Biochemist: The target is a cyclic nucleotide-binding domain-containing protein from Desulfocapsaceae, possibly just one domain of it: MSWSQENGNRPVPELQQNLEILKEVPFFEGFPPEVMKLLAYLSVRGDYEEGDILFETGDDPGIAFAVVTGELAVYREGNKGEERLRSYNQGEFLGTFSLIGPMPSLFTMKATTTTRLLIVNREQFSKVMDQHKELGPLLRKAILKQLRRWEQANIEELESCCLQKVGVTLL

The starting binder is this nanobody: QVQLVESGGGLVQAEGSLRLSCLVSGDRISRSTLGWYRQAPGKQREFVARINIVDFTNYADSVRGRFTISKDNSKKTLYLQMGSLQPEDTAVYYCRLLRKSPYWGQGTQVTVSS

Predicted starting complex, target first:
Amino acid sequence: MSWSQENGNRPVPELQQNLEILKEVPFFEGFPPEVMKLLAYLSVRGDYEEGDILFETGDDPGIAFAVVTGELAVYREGNKGEERLRSYNQGEFLGTFSLIGPMPSLFTMKATTTTRLLIVNREQFSKVMDQHKELGPLLRKAILKQLRRWEQANIEELESCCLQKVGVTLL
Amino acid sequence: QVQLVESGGGLVQAEGSLRLSCLVSGDRISRSTLGWYRQAPGKQREFVARINIVDFTNYADSVRGRFTISKDNSKKTLYLQMGSLQPEDTAVYYCRLLRKSPYWGQGTQVTVSS
Repeated sequence: MSWSQENGNRPVPELQQNLEILKEVPFFEGFPPEVMKLLAYLSVRGDYEEGDILFETGDDPGIAFAVVTGELAVYREGNKGEERLRSYNQGEFLGTFSLIGPMPSLFTMKATTTTRLLIVNREQFSKVMDQHKELGPLLRKAILKQLRRWEQANIEELESCCLQKVGVTLL
Repeated sequence: QVQLVESGGGLVQAEGSLRLSCLVSGDRISRSTLGWYRQAPGKQREFVARINIVDFTNYADSVRGRFTISKDNSKKTLYLQMGSLQPEDTAVYYCRLLRKSPYWGQGTQVTVSS
């Protein structure tokens, strides 16, 4: 329940909740407070029922999003039909690279229960970044950090046979 | 419990235009991903266009630049504006609400003559 994330005994306004969610996203680290407030203002809530599809494989989603409540899962077409690969729960933020350019999805994303998202639209994000071009270096740094974390996780979690096939680094 | 009703199909000459409509019952249009699909005679149903809840759109390569998907939440209507129509666009066009058990309309025939 969104307002059940109250600060103490009073309800937190939705805009303030959005701001607090976005402030915790590493991708936006170092953004000025006025830019973060603008992003929070431009963000929208999306409500999904169990079974709703957000996007299918091949779609450019055009968004990034946080799971405010509920659960999403990603699916891939496999040998025995559709295969569930992973779930995403409250507090997770997805699709950051989709904010900076087209990212046709390699999977289908579905709500597995009643789910509320906070959605950042690429077109709105792009307009904000055009108005704040001084943030370009911060954005590039955030991208590199995220790629580095992904490489680190692969090195730590994948077996040698998988690393031999897919590669050890993007360098 | 969602019904989708397409309209606006018909016969049109090549290079012509047509606008399809899909009435979406209930209040699902504003909080759903919706799309247009088509099925030509003897072929499988194929994707044409999708629009998400923040109005971001995706198009099949074959229609990009010629077709425009849009919606009007107050009229509960999904649209497909089709321009520069060619004979290969001839098909039954379906609207779809994207979910695990999808809702489909009955379809509307579009025929493009040479």

Structural biologist: Every structure here is computed, and each mutation's effect is inferred from those predictions rather than measured.

Biochemist: Numbering sequentially along each chain, the binder's Arg28 in CDR1 forms salt bridges with target Glu49 and Asp52, and its Arg96 in CDR3 forms one with target Glu56. Tell me plainly whether p.Arg28Lys with p.Arg96Tyr helps or harms binding.

Structural biologist: It harms predicted binding badly, leaving no reliable pose. Lysine keeps the charge while tyrosine loses it, so I suspect position 96, though the pair can't establish that.

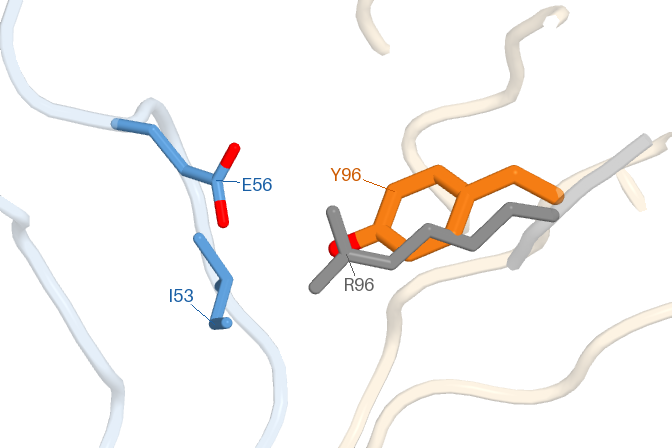
The binder's p.Arg96Tyr is overlaid on the earlier pose near target Ile53 and Glu56, with the old side chain gray, the new one orange and target residues blue. Each close-up shows one of several predicted models, with close polar atoms joined by dashes; some don't hold up in repeat predictions, and the text doesn't count them.

Biochemist: In CDR1, Arg31 packs against target Glu49 and pairs with its charge, while Thr33 hydrogen-bonds to the backbone of target Ile53 and Leu54. What would you expect from p.Arg31His with p.Thr33Phe?

Structural biologist: Expect weaker binding, likely, with an uncertain placement. Histidine is mostly uncharged and phenylalanine has no hydroxyl, so either could be responsible.

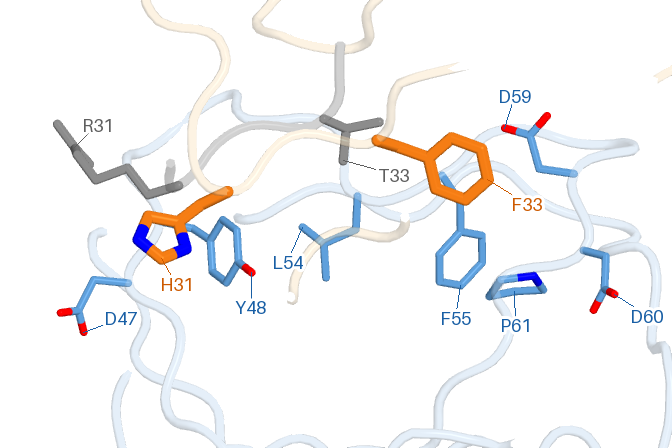
The binder's p.Thr33Phe and p.Arg31His are shown with target Asp47, Tyr48, Leu54, Phe55 and Asp59 to Pro61.

Biochemist: Categorise p.Arg31Asp alone, at that same contact with target Glu49: affinity-enhancing, affinity-reducing or affinity-neutral?

Structural biologist: Strongly affinity-reducing in the prediction, with no convincing complex. Facing an acidic loop, aspartate probably turns attraction into repulsion.

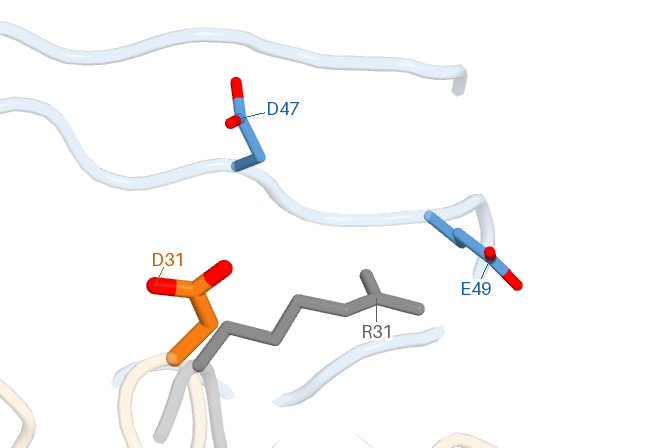
The binder's p.Arg31Asp is shown with target Asp47 and Glu49.

Biochemist: Asn58 in CDR2 rests against target Asp59 and Asp60 and hydrogen-bonds to the latter's backbone. Does p.Asn58Ala weaken binding?

Structural biologist: Yes, the predicted loss is large, and the binder no longer docks reliably. Alanine lacks the amide that presumably secures this stretch of target loop.

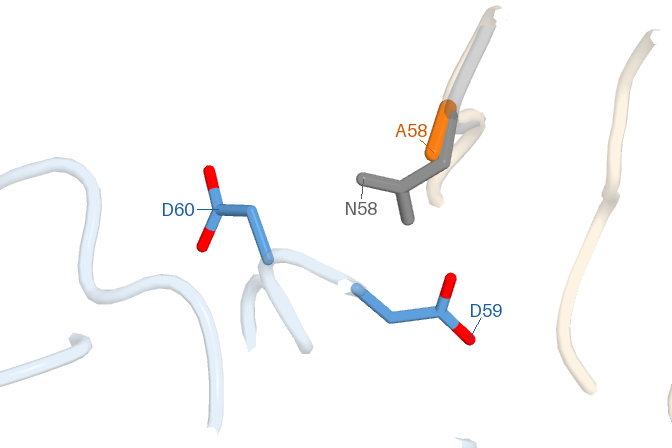
The binder's p.Asn58Ala is overlaid on the earlier pose beside target Asp59 and Asp60.

Biochemist: Does p.Asn58Lys, beside those same two target aspartates, help or harm?

Structural biologist: It harms modelled binding severely, and no clear pose emerges. Complementary charge apparently can't replace a short amide fitted against the backbone.

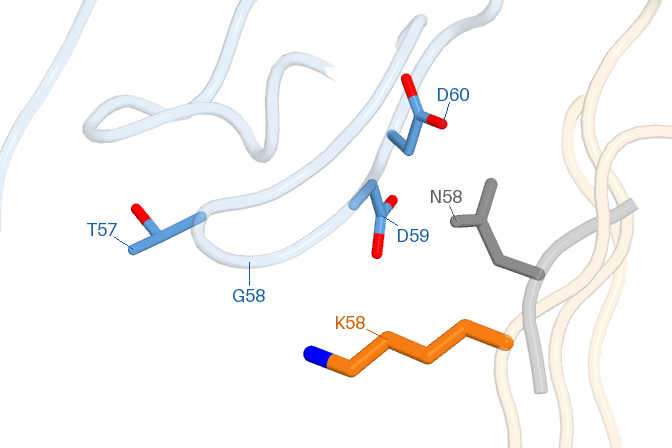
The binder's p.Asn58Lys is shown with target Thr57 to Asp60.

Biochemist: Arg99 in CDR3 hydrogen-bonds to the backbone of target Glu50 and forms a salt bridge with target Asp52. What would you expect from p.Arg99Ile?

Structural biologist: Expect stronger binding, probably, so this becomes the working design. Ile99 only grazes target Gly51 and Asp52, but the binder's Lys100 gains a salt bridge with target Glu50. Removing the arginine may let its neighbour take up a better position.

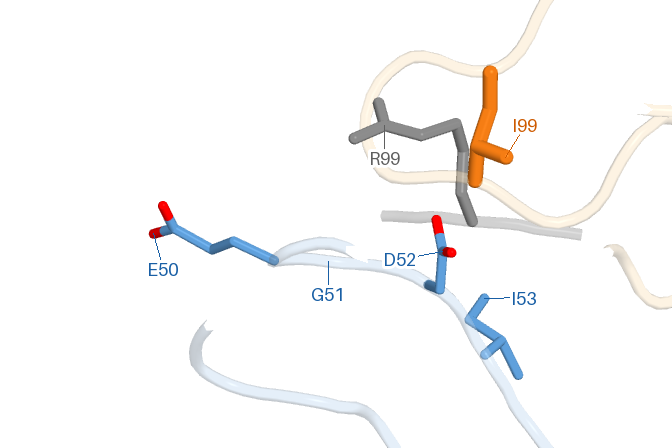
The binder's p.Arg99Ile is shown with target Glu50 to Ile53.

Biochemist: Next door, Leu98 packs against target Ile53 and Glu56, and its backbone hydrogen-bonds to that isoleucine's backbone. How would you categorise p.Leu98Gly?

Structural biologist: Predicted to be sharply affinity-reducing, without a dependable pose. Glycine could still make the backbone bond, so the likely costs are lost packing and a floppier CDR3.

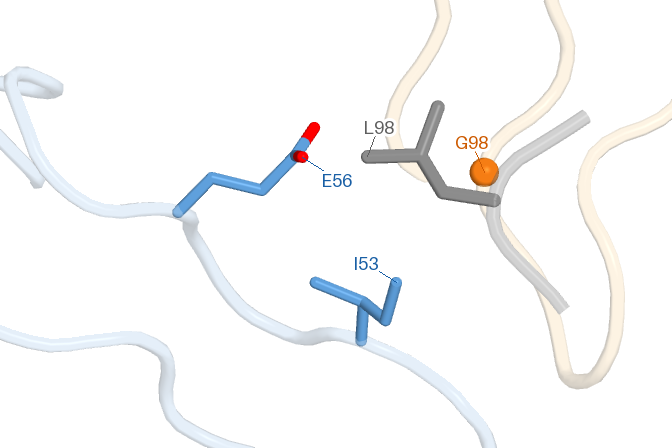
The binder's p.Leu98Gly is shown with target Ile53 and Glu56.

Biochemist: Back at Arg96 and its salt bridge to target Glu56, does p.Arg96Ile weaken binding?

Structural biologist: Yes, greatly, in the prediction, and the docking becomes uncertain. This isolates position 96 and suggests that a hydrophobic side chain is a poor partner for that glutamate.

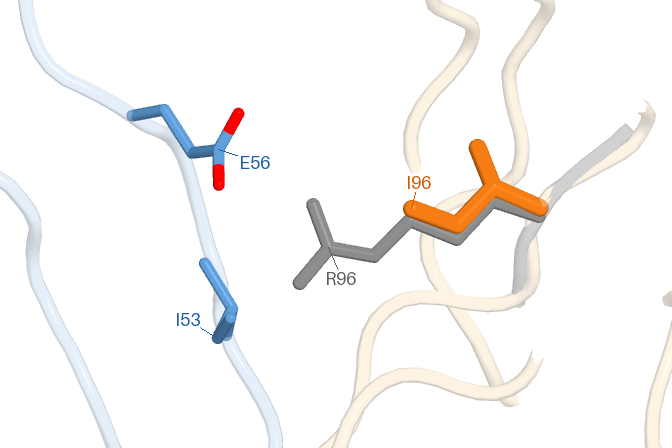
The binder's p.Arg96Ile is overlaid on the earlier pose near target Ile53 and Glu56.

Biochemist: Take p.Arg28Tyr with p.Asn58Leu. The arginine bridges target Glu49 and Asp52, and the asparagine bonds to target Asp60's backbone. Help or harm?

Structural biologist: Considerable predicted harm, with no settled placement. Leucine is close to asparagine's size but has no polar group to offer. Other changes at 58 are damaging alone, so this says little about Arg28.

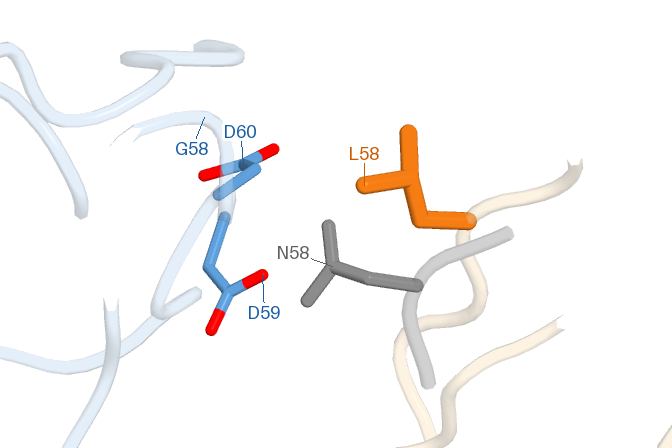
The binder's p.Asn58Leu is shown with target Gly58, Asp59 and Asp60.

Biochemist: What would you expect if p.Arg96Thr replaced the arginine paired with target Glu56?

Structural biologist: Expect much weaker binding, likely, and no credible complex. Threonine is polar but short and neutral, which points to a need for charge, reach or both.

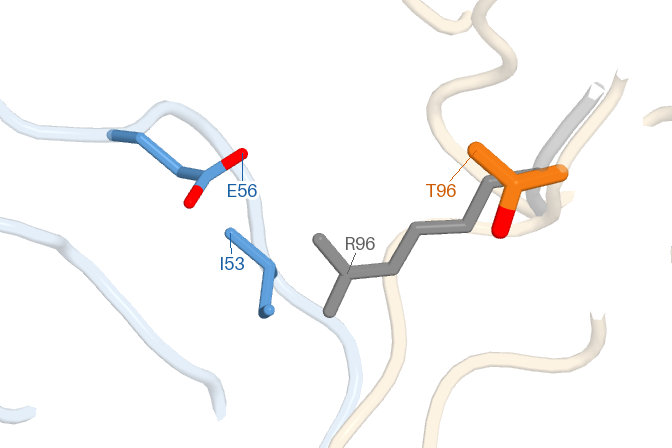
The binder's p.Arg96Thr is shown with target Ile53 and Glu56.

Biochemist: Categorise p.Arg31Tyr with p.Leu98Gln, where the arginine pairs with target Glu49 and the leucine lies against target Ile53 and Glu56.

Structural biologist: Heavily affinity-reducing, as modelled, with the pose unresolved. One mutation removes a charge and the other puts a polar group against a hydrophobic residue. Either could be enough.

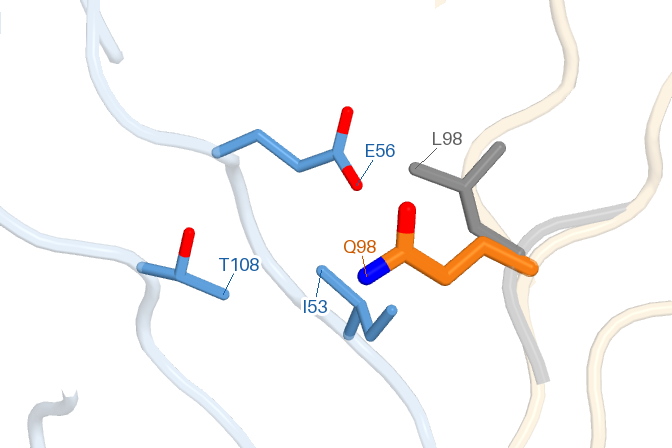
The binder's p.Leu98Gln is overlaid on the earlier pose near target Ile53, Glu56 and Thr108.

Biochemist: Thr33 bonds to the target backbone at Ile53 and Leu54, and Phe56 in CDR2 lies on target Asp60, Pro61 and Gly62. Does p.Thr33Tyr with p.Phe56Trp weaken binding?

Structural biologist: Yes, predicted binding falls steeply, and no pose is trustworthy. Both side chains grow, so crowding is plausible, but I can't say at which position.

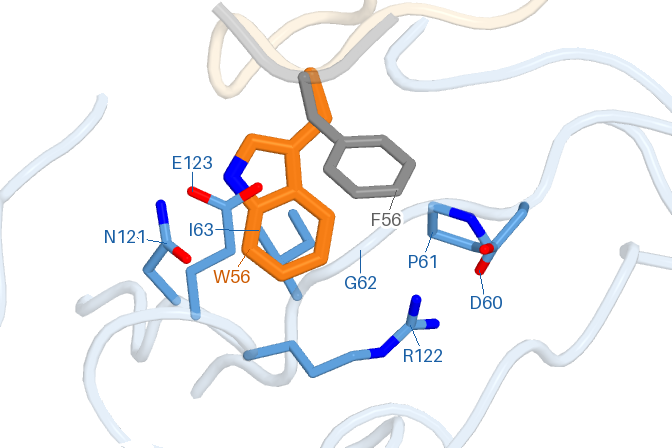
The binder's p.Phe56Trp is overlaid on the earlier pose near target Asp60 to Ile63 and Asn121 to Glu123.

Biochemist: Tell me whether p.Asn58His, at the contact with target Asp59 and Asp60, helps or harms.

Structural biologist: It harms predicted binding greatly, leaving the docking in doubt. Histidine can donate a hydrogen bond, but its ring probably doesn't fit where the amide does.

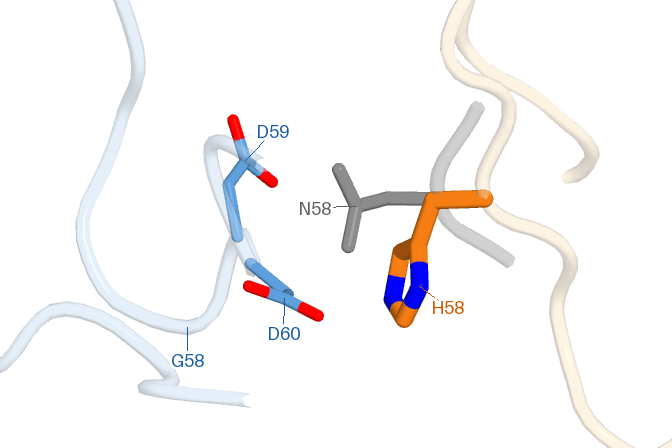
The binder's p.Asn58His is shown with target Gly58, Asp59 and Asp60.

Biochemist: What would you expect from p.Asn58Ser with p.Arg96Trp, changing the partners of target Asp60's backbone and target Glu56?

Structural biologist: Expect far weaker binding, with no firm pose. Serine may be too short for the hydrogen bond, and tryptophan can't form a salt bridge. Both positions are sensitive on their own.

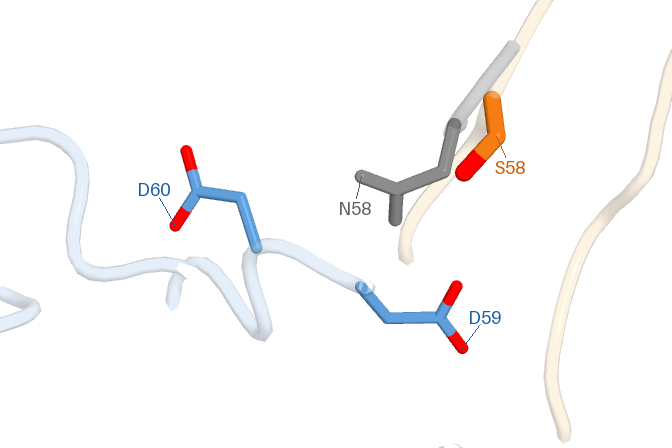
The binder's p.Asn58Ser is shown with target Asp59 and Asp60.

Biochemist: Phe56 covers target Asp60 to Gly62, and Leu98 sits on target Ile53 and Glu56. Which category fits p.Phe56Gly with p.Leu98Phe?

Structural biologist: Affinity-reducing by a wide predicted margin, and the binder has no clear placement. Glycine gives up side-chain packing, while phenylalanine may be too bulky at 98. The two effects can't be separated.

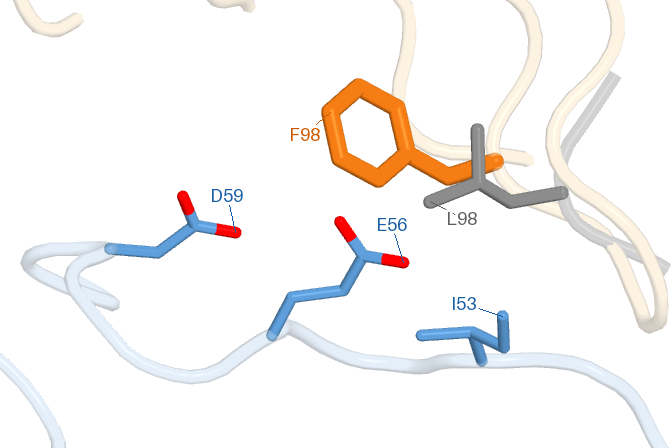
The binder's p.Leu98Phe is shown with target Ile53, Glu56 and Asp59.

Biochemist: At those same two contacts, does p.Phe56Ile with p.Leu98Phe weaken binding?

Structural biologist: Yes, the computed drop is again large, without a reliable complex. Both mutants carry Phe98, making it a suspect, though neither tests it alone.

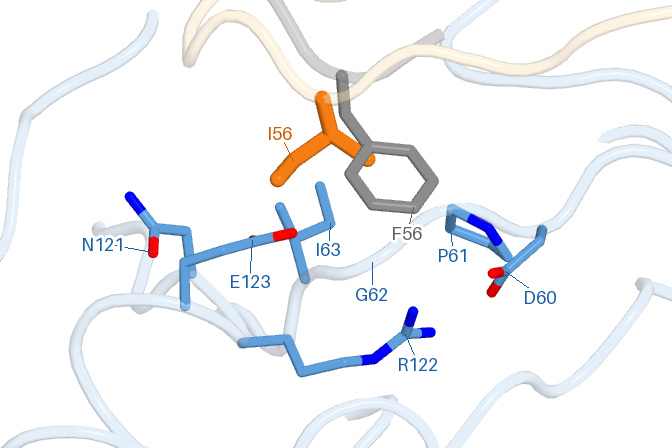
The binder's p.Phe56Ile is shown with target Asp60 to Ile63 and Asn121 to Glu123.

Biochemist: Thr33 has its bonds to the backbone of target Ile53 and Leu54, whereas Asp55 in CDR2 makes no consistent target contact. Does p.Thr33Leu with p.Asp55Gly help or harm?

Structural biologist: It helps predicted binding, and both mutations join p.Arg99Ile in the working design. Leu33 packs against target Ile53 and Phe55. Gly55 still has no lasting contact, and the binder's own Ile53 loses its packing on target Tyr48 and Ile119. Leucine may fit a hydrophobic patch too tight for aromatics, while losing aspartate may ease repulsion from an acidic surface. Neither can take sole credit.

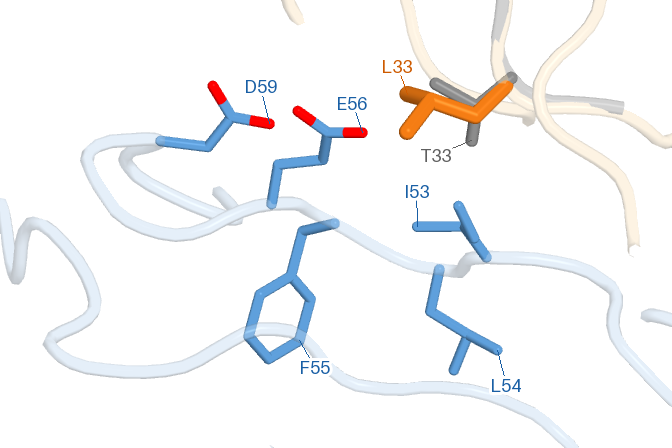
The binder's p.Thr33Leu is shown with target Ile53 to Glu56 and Asp59.

Biochemist: Phe56 lies along target Asp60, Pro61 and Gly62, and the binder's Thr57 has no stable contact. What would you expect from p.Phe56Gln with p.Thr57Pro?

Structural biologist: Expect stronger binding, probably, and both are carried forward. Gln56 keeps the packing on target Pro61 and Gly62 and hydrogen-bonds to target Asp60. Pro57 makes no regular contact. The binder's Val54 now packs against target Ile63 and Asn121, although its Arg50 loses a salt bridge with target Glu56. Glutamine may suit this polar loop and proline may stiffen CDR2, but their contributions are entangled.

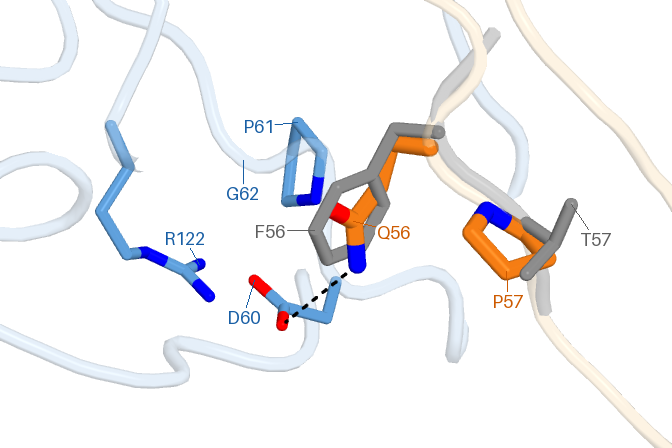
The binder's p.Phe56Gln and p.Thr57Pro are shown with target Asp60, Pro61, Gly62 and Arg122.

Biochemist: Which design is best overall?

Structural biologist: That one, combining p.Thr33Leu, p.Asp55Gly, p.Phe56Gln, p.Thr57Pro and p.Arg99Ile. It has a confidently modelled interface and is predicted to bind far better than the start: QVQLVESGGGLVQAEGSLRLSCLVSGDRISRSLLGWYRQAPGKQREFVARINIVGQPNYADSVRGRFTISKDNSKKTLYLQMGSLQPEDTAVYYCRLLIKSPYWGQGTQVTVSS

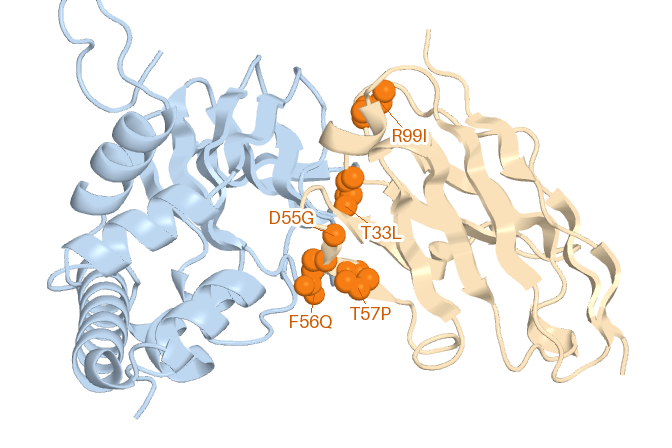
The final complex has the target in pale blue, the binder in pale orange and the side chains that differ from the start as orange spheres.

Biochemist: So what does this target want from a binder?

Structural biologist: The predictions favor a mixed grip on its acidic loop from Glu49 to Gly62. Positive binder residues meet the acids: Arg28 pairs with target Glu49 and Asp52, Arg50 with target Asp59, and Lys100 with target Glu50. Yet isoleucine does better than arginine at binder position 99, so charge has to be well placed.

They favor aliphatic packing, with Leu33 and Leu98 on target Ile53, and the binder's Ile53 and Val54 reaching target Ile119, Ile63 and Asn121. Binder amides suit the loop's far end, with Asn52 bonding to target Pro61's backbone, and Gln56 and Asn58 to target Asp60. The backbones of binder Leu98 and Lys100 also pair with those of target Ile53 and Gly51.

They disfavor replacing the binder's Asn58, stripping Leu98's side chain or putting an acid at 31. Aromatics at binder positions 33 and 98 look risky, though they appear only in double mutants. I would also keep Arg31 and Arg96. Neither shows a steady contact in the final model, but every mutant that replaces one is predicted to bind worse.